The target was ribonuclease P protein component 4.

Target sequence: MIHRNQDPKLQQIARERIDILFREAKLNPEYANRYVFLARKIAMKLNVKIPKEYKMRYCHNCYKYFTSKNVSIRTNAKTKAVEYRCKACGHANRYGYAREKV

Starting nanobody, numbered sequentially along the chain: QVQLVESGGGSVQAGGSLRLSCAASGSSFFFYAVAWFRQAPGKGREGVAVISESTYYADAVKGRFTISQDNAKNTLYLQMNSLKPEDTAMYYCAAIPIVLSRDDWTRYKLYLYWGQGTQVTVSS

The predicted pose of the binder on its target:
């Protein structure tokens, strides 16, 4: 008997639910933070990873969904990374473009 | 992660039209700000048009070029009308999974995913 957090069928359902939540977050800004919370809860419970493109849509310290008004974006040439600084909590969310992808 | 392939480049005479396509695979364009950039020989890479929270165009192409996307086909388009010799360049499709403002979209280093480009040549 496979444990629920190792069951591929349940994990696929979890990935589909996470996709739906991130689509709804984009379409419904007033509920986006709640949808991020639910997606993270599902990912932890079913031991699935949230894809990078979704992880880049929210702050990893305070978990607010990013809009054009609540984030500042800059590049750091020395570290070869893009920084998404959350205006609500000040956390810099970094994604390396030279180290992780060319 | 998204993979991008441009097509539709070619040679035309001034005044002509071309339609560029950028097919995406591996992820949906729905989650991305998506843009066209161009680079002529010996020049820097410049922004042409972007779809993000709004659509923005470089001043040099306003009224002549139209960016659009078809989410069902996961494809980005650039309709280029009234082409001029100065439009000659390699055209690139680029994407990033965050919204970009009027002040950010031309900053090519922000874009994480790039196609290999398609050449457009406009002769007199």
């Amino acid at each position: 008997m496979i444990h629920r957090n190792q069951d591929p069928k349940l994990q696929q359902i979890a990935r589909e639910r996470i996709d739906i939540l991130f689509r709804e977050a984009k379409l419904n800004p007033e509920y986006a933070n709640r949808y991020v919370f639910l997606a993270r809860k599902i990912a932890m419970k079913l031991n699935v990873k949230i894809p990078k493109e979704y992880k880049m849509r929210y702050c990893h310290n305070c978990y607010k969904y990013f809009t054009s008004k609540n984030v500042s974006i800059r590049t750091n040439a020395k570290t070869k990374a893009v920084e998404y600084r959350c205006k609500a909590c000040g956390h810099a969310n970094r994604y390396g473009y030279a180290r992780e992808k060319v | 992660q998204v993979q991008l392939v441009e097509s539709g480049g070619g040679s035309v005479q001034a005044g002509g039209s071309l339609r560029l396509s950028c097919a995406a695979s591996g992820s949906s364009f729905f989650f991305y700000a998506v843009a066209w950039f161009r680079q002529a020989p010996g020049k820097g890479r410049e922004g042409v048009a972007v779809i993000s929270e709004s659509t923005y165009y470089a001043d040099a192409v306003k009224g002549r070029f139209t960016i659009s996307q078809d989410n069902a086909k996961n494809t980005l388009y650039l309709q280029m009308n009234s082409l001029k010799p100065e439009d000659t360049a390699m055209y690139y499709c680029a994407a990033i999974p965050i919204v970009l403002s009027r002040d950010d979209w031309t900053r090519y280093k922000l874009y994480l995913y790039w196609g290999q480009g398609t050449q457009v040549t406009v002769s007199s």

All structures and outcomes here were computed predictions, not experimental measurements.

## Round 1: Lys109Arg

Lys109Arg changed a CDR3 residue that only grazed target Thr75, Val82 and Tyr97. It was predicted to stabilize the complex, and the variant became the baseline. Arg109 packed against target Tyr97 and formed a salt bridge with Glu100, while binder Arg107 and Leu110 gained contacts nearby. Lysine may simply have fitted this partly nonpolar patch poorly.

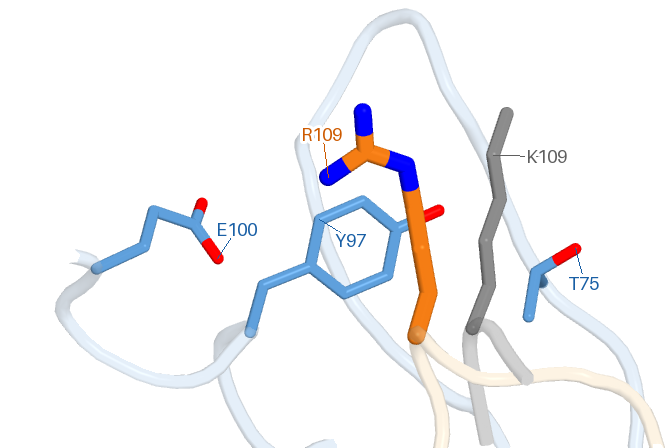
Lys109Arg, with the old side chain in gray, the new one in orange, and target Thr75, Tyr97 and Glu100 in blue. These views use one predicted model apiece and draw its polar contacts as dashes; the text goes by what most predictions agree on, which may be fewer bonds.

## Round 2: Glu53Asn, Arg107Trp, Arg109Ser

In CDR2, binder Glu53 had hydrogen-bonded to target Ser68. In CDR3, Arg107 had bonded to target Thr75 and the Ile73 backbone, and Arg109 had engaged Tyr97 and Glu100. With Glu53Asn, Arg107Trp and Arg109Ser, the nanobody was predicted to bind far worse, so the baseline stood. No reliable pose emerged, perhaps because several polar links were altered together.

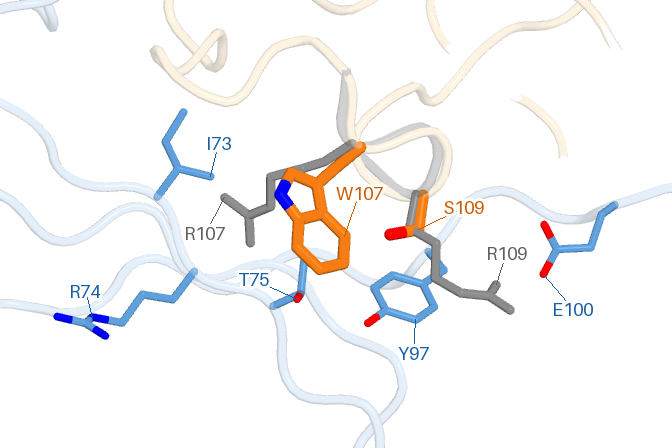
Arg107Trp and Arg109Ser overlaid on the baseline pose, near target Ile73, Thr75, Tyr97 and Glu100.

## Round 3: Tyr111Arg

Tyr111Arg replaced a CDR3 aromatic that lightly touched target Ala98. The change was predicted to destabilize the complex greatly and was discarded. The nanobody adopted a different pose, with no consistent target contact from Arg111. Tyrosine may have supported the shape of the loop.

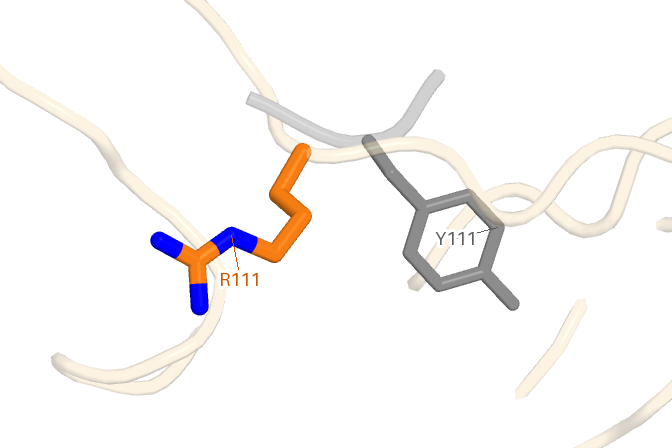
Tyr111Arg, with no target residue close enough to draw.

## Round 4: Tyr111Val

Tyr111Val put a small, branched side chain at the same marginal contact with target Ala98. Predicted binding was worse, and tyrosine stayed. Val111 still brushed Ala98, while binder Pro97 traded packing on target Glu53 for a backbone hydrogen bond to Arg57. This suggested an indirect effect through CDR3.

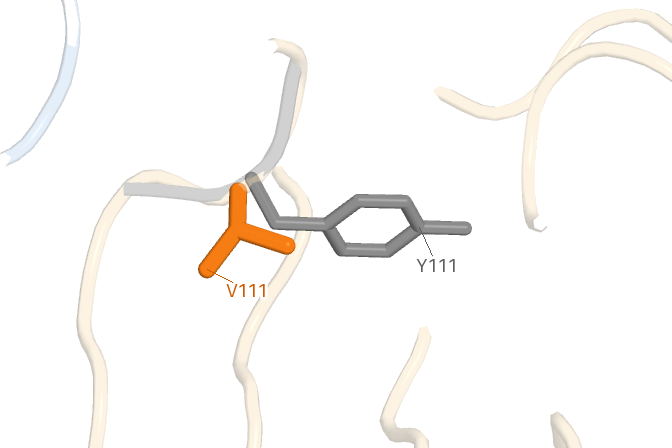
Tyr111Val, with no target residue within drawing range.

## Round 5: Ile98Met

Ile98Met altered a CDR3 residue that rested on target Tyr84. The variant was predicted to bind better and became the baseline. Met98 kept Tyr84 and also reached target Phe66. Its longer, flexible, unbranched side chain probably fitted the two aromatic rings more easily.

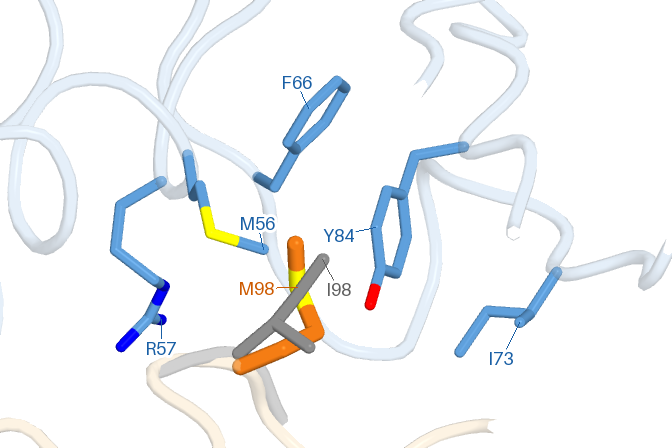
Ile98Met among target Met56, Arg57, Phe66, Ile73 and Tyr84.

## Round 6: Tyr32Val

In CDR1, Tyr32Val removed a ring that lay against target Glu53. This was predicted to destabilize the complex and was not kept. The pose shifted, bringing Val32 against target Arg57. Binder Phe29 gained contacts, but Ser27 lost its hydrogen bond to target Glu53, and Phe30 lost its Arg23 packing and Lys26 hydrogen bond. The tyrosine likely helped hold CDR1 in register.

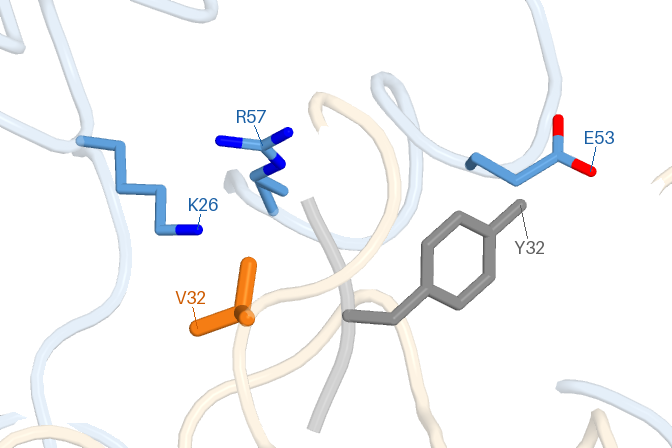
Tyr32Val with target Lys26, Glu53 and Arg57.

## Round 7: Leu100Pro

Leu100Pro changed a CDR3 residue that scarcely reached target Ile73. Predicted binding was about the same, and the baseline kept leucine. Pro100 had no persistent target contact, binder Val99 came away from target Thr67 and Ser68, and binder Leu110 left Val82. Those contacts apparently contributed little.

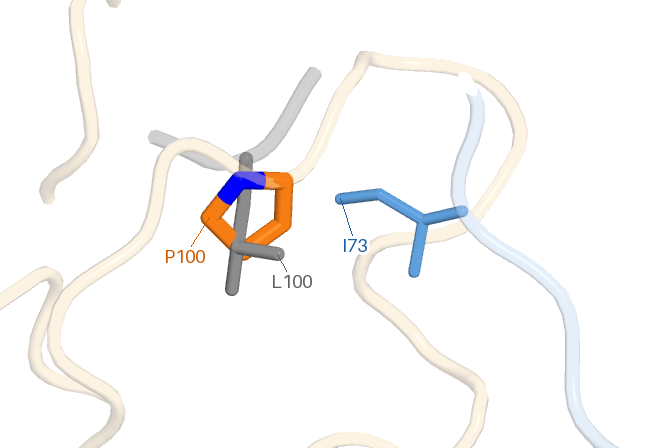
Leu100Pro beside target Ile73.

## Round 8: Phe30Ile, Asp104Ala, Leu110Tyr

Phe30 in CDR1 had packed against target Arg23, Lys26 and Leu27. In CDR3, Asp104 had grazed target Ile73, and Leu110 had covered Ile73 and Val82. Together, Phe30Ile, Asp104Ala and Leu110Tyr were predicted to destabilize the complex and were dropped.

Ile30 kept a backbone hydrogen bond to target Lys26 but packed only on Arg23, and Ala104 made no lasting contact. Tyr110 lay along target Ile73, Arg74 and Thr75 and bonded to the Ile73 backbone, while binder Arg107 lost its bond to Thr75. Lost hydrophobic packing on target Leu27 and Val82 may have mattered, though no single change could be blamed.

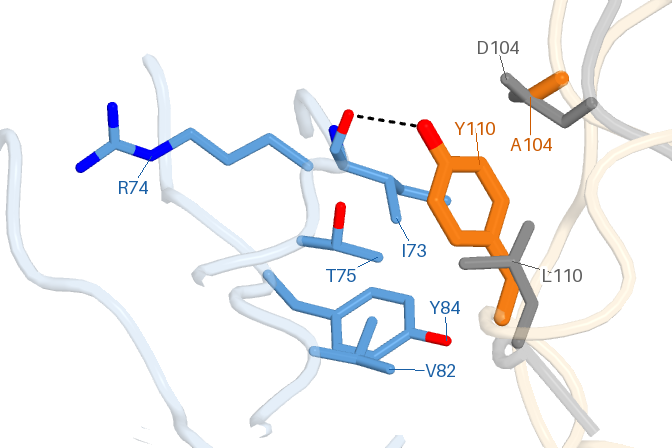
Leu110Tyr and Asp104Ala with target Ile73, Arg74, Thr75, Val82 and Tyr84.

## Round 9: Pro97Lys

Pro97Lys replaced a CDR3 proline seated against target Glu53 and Met56. The variant was predicted to bind far worse, and proline stayed. The nanobody could not be placed with confidence. Although lysine could in principle pair with the target glutamate, the site probably depended on proline's compact ring and restricted backbone.

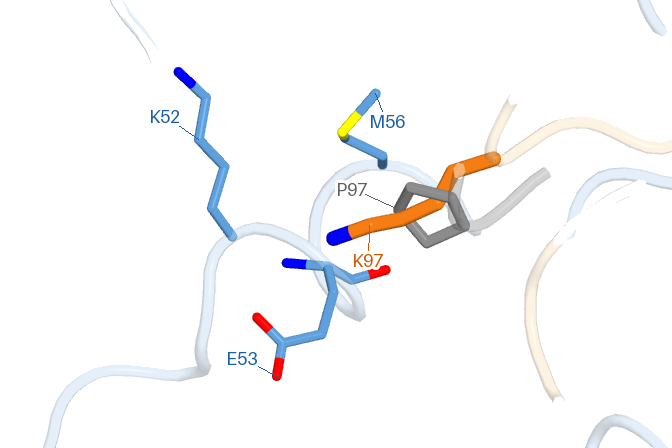
Pro97Lys near target Lys52, Glu53 and Met56.

## Round 10: Arg109Val

Arg109Val removed the side chain that packed on target Tyr97 and paired with Glu100. The predicted stability of the complex was essentially unchanged, and arginine was retained. Val109 only skimmed target Thr75, Val82 and Tyr97, but binder Glu53, Met98 and Asp104 gained contacts. The salt bridge therefore seemed dispensable, or was offset by those gains.

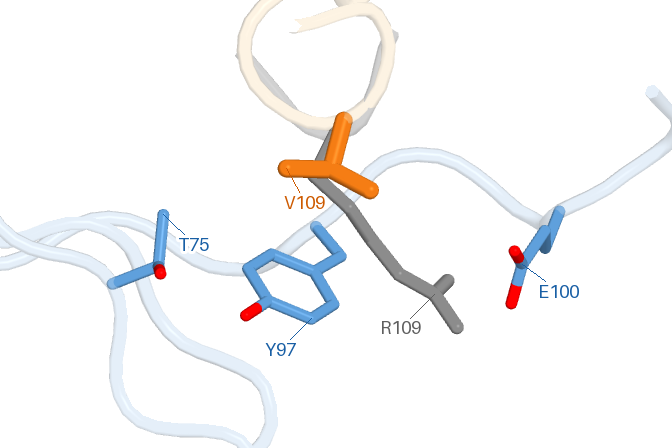
Arg109Val with target Thr75, Tyr97 and Glu100.

## Round 11: Ser27His, Ile96Val, Leu112Phe

Ser27 in CDR1 had hydrogen-bonded to target Glu53, while Ile96 and Leu112 in CDR3 both leaned on target Met56. The combination of Ser27His, Ile96Val and Leu112Phe was predicted to stabilize the complex, and all three entered the baseline.

His27 packed against target Glu53 and Tyr54 and hydrogen-bonded to Tyr54. Val96 made only glancing contact, while Phe112 spanned target Met56, Val82 and Tyr95. Binder Met98 also reached target Arg57, and binder Tyr113 bonded to target Glu53. The rings plausibly covered more surface, but this round could not apportion credit.

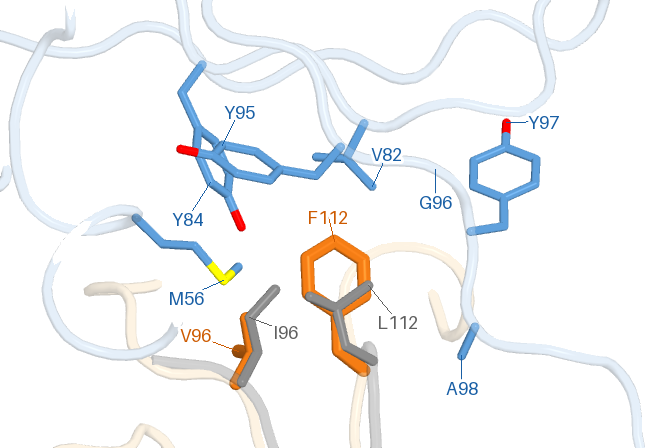
Leu112Phe and Ile96Val near target Met56, Val82, Tyr84 and Tyr95.

## Round 12: Phe112Leu

Phe112Leu reverted the residue touching target Met56, Val82 and Tyr95. The variant was predicted to bind about equally well, and phenylalanine stayed. Leu112 touched only Met56, and the backbone of binder Gln1 gained a hydrogen bond to target Glu53. The previous gain thus probably owed more to His27, Val96 or both.

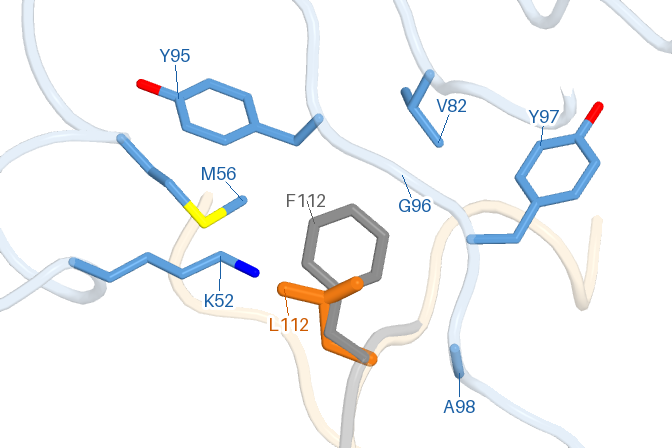
Phe112Leu near target Met56, Val82 and Tyr95.

## Round 13: His27Ser, Ser101Gly, Asp104Tyr

His27 had engaged target Glu53 and Tyr54. In CDR3, Ser101 had no regular partner and Asp104 just brushed target Ile73. His27Ser, Ser101Gly and Asp104Tyr were jointly predicted to destabilize the complex severely and were rejected. No dependable pose was found. Since earlier baselines had tolerated Ser27, glycine's flexibility or tyrosine's bulk may have disturbed CDR3.

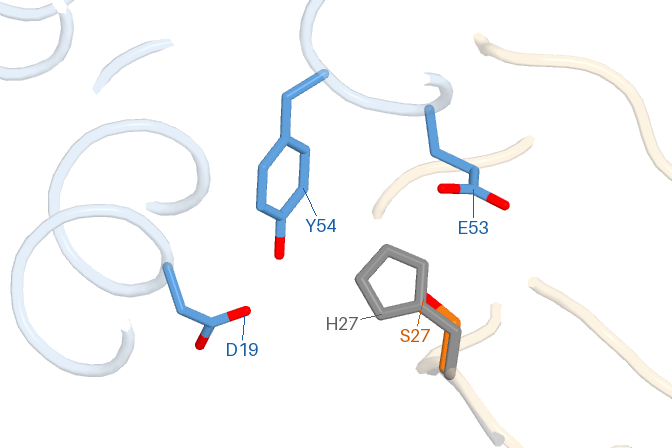
His27Ser overlaid on the baseline pose, with target Asp19, Glu53 and Tyr54.

## Round 14: Tyr32Asn, Leu110Trp, Tyr113Arg

Tyr32Asn and Tyr113Arg replaced CDR1 and CDR3 tyrosines that contacted target Glu53, while Leu110Trp enlarged the residue on target Ile73 and Val82. Far worse binding was predicted, leaving the baseline intact. The pose was too uncertain to assign contacts. Stripping two rings from around the glutamate, crowding the leucine site, or both could have been responsible.

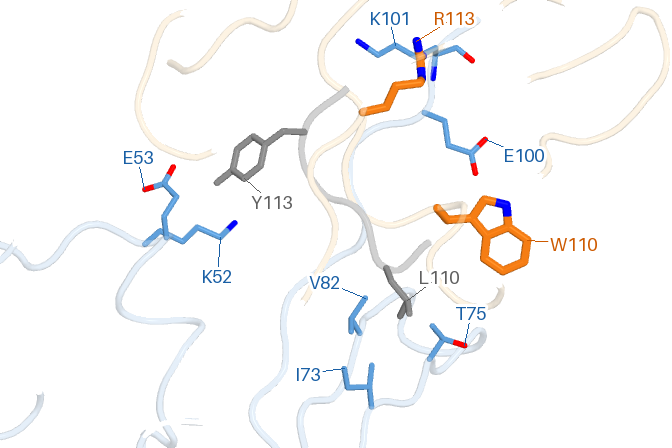
Leu110Trp and Tyr113Arg overlaid on the baseline pose, near target Lys52, Glu53, Ile73 and Val82.

## Round 15: Tyr111Asn

Tyr111Asn introduced a small amide where tyrosine grazed target Ala98. It was predicted to destabilize the complex sharply and was set aside. No trustworthy pose remained. The sparse target contact did not explain why arginine, valine and asparagine all fared worse, but a structural role for the ring would fit all three.

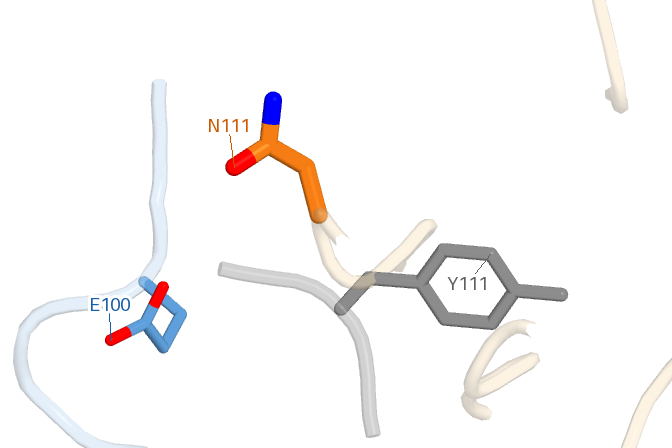
Tyr111Asn with target Glu100.

## Round 16: His27Ser, Arg102Pro, Arg109Pro

His27 had contacted target Glu53 and Tyr54, Arg102 in CDR3 had no steady partner, and Arg109 had met target Tyr97 and Glu100. Carrying His27Ser, Arg102Pro and Arg109Pro, the nanobody was predicted to bind worse and was not adopted.

Ser27 hydrogen-bonded to target Glu53, and Pro109 kept Tyr97 without the salt bridge. Despite gains elsewhere, binder Met98 lost target Arg57 and binder Tyr113 lost its bond to target Glu53. The missing histidine or backbone strain from the prolines may have caused the decline.

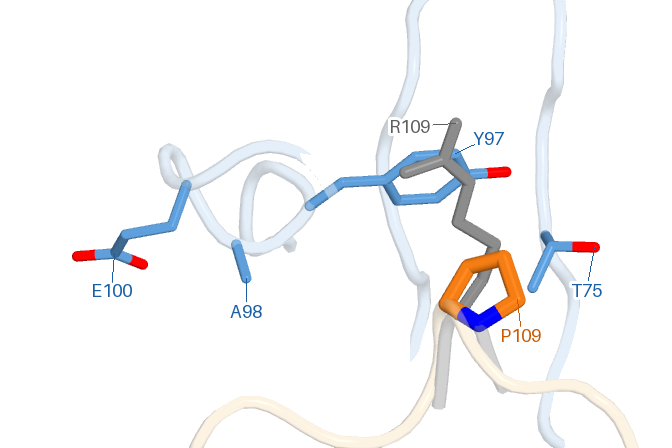
Arg109Pro with target Thr75, Tyr97, Ala98 and Glu100.

## The resulting design

The best design came from round 11 and was predicted to bind far better than the start, with a confidently modelled interface. It carried Ser27His, Ile96Val, Ile98Met, Lys109Arg and Leu112Phe.

Final sequence: QVQLVESGGGSVQAGGSLRLSCAASGHSFFFYAVAWFRQAPGKGREGVAVISESTYYADAVKGRFTISQDNAKNTLYLQMNSLKPEDTAMYYCAAVPMVLSRDDWTRYRLYFYWGQGTQVTVSS

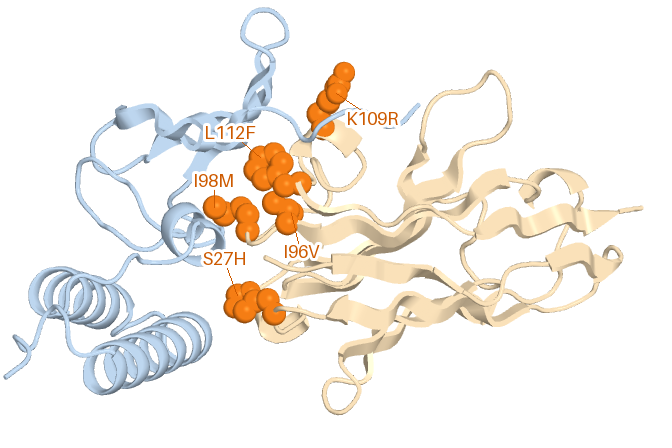
The final complex, with the target in pale blue, the binder in pale orange, and side chains that differ from the start as orange spheres.

## What the predictions favored

On the target's helices, the predictions favored rings: binder His27, Tyr32 and Tyr113 around target Glu53, binder Phe30 and Phe31 across Phe22, Arg23, Lys26 and Leu27, and binder Pro97 against Glu53 and Met56. Toward the strands and loops, they favored flexible, nonpolar Met98 against target Phe66 and Tyr84, with Leu110 on Ile73 and Val82. Binder position 109 accepted arginine or valine, and 112 phenylalanine or leucine.

They disfavored lysine at binder position 97, valine at 32, and every tested replacement of Tyr111, even though it hardly touched the target. A smaller residue at 30, larger aromatics at 110 and tryptophan at 107 also appeared in poorer designs, though only alongside other changes.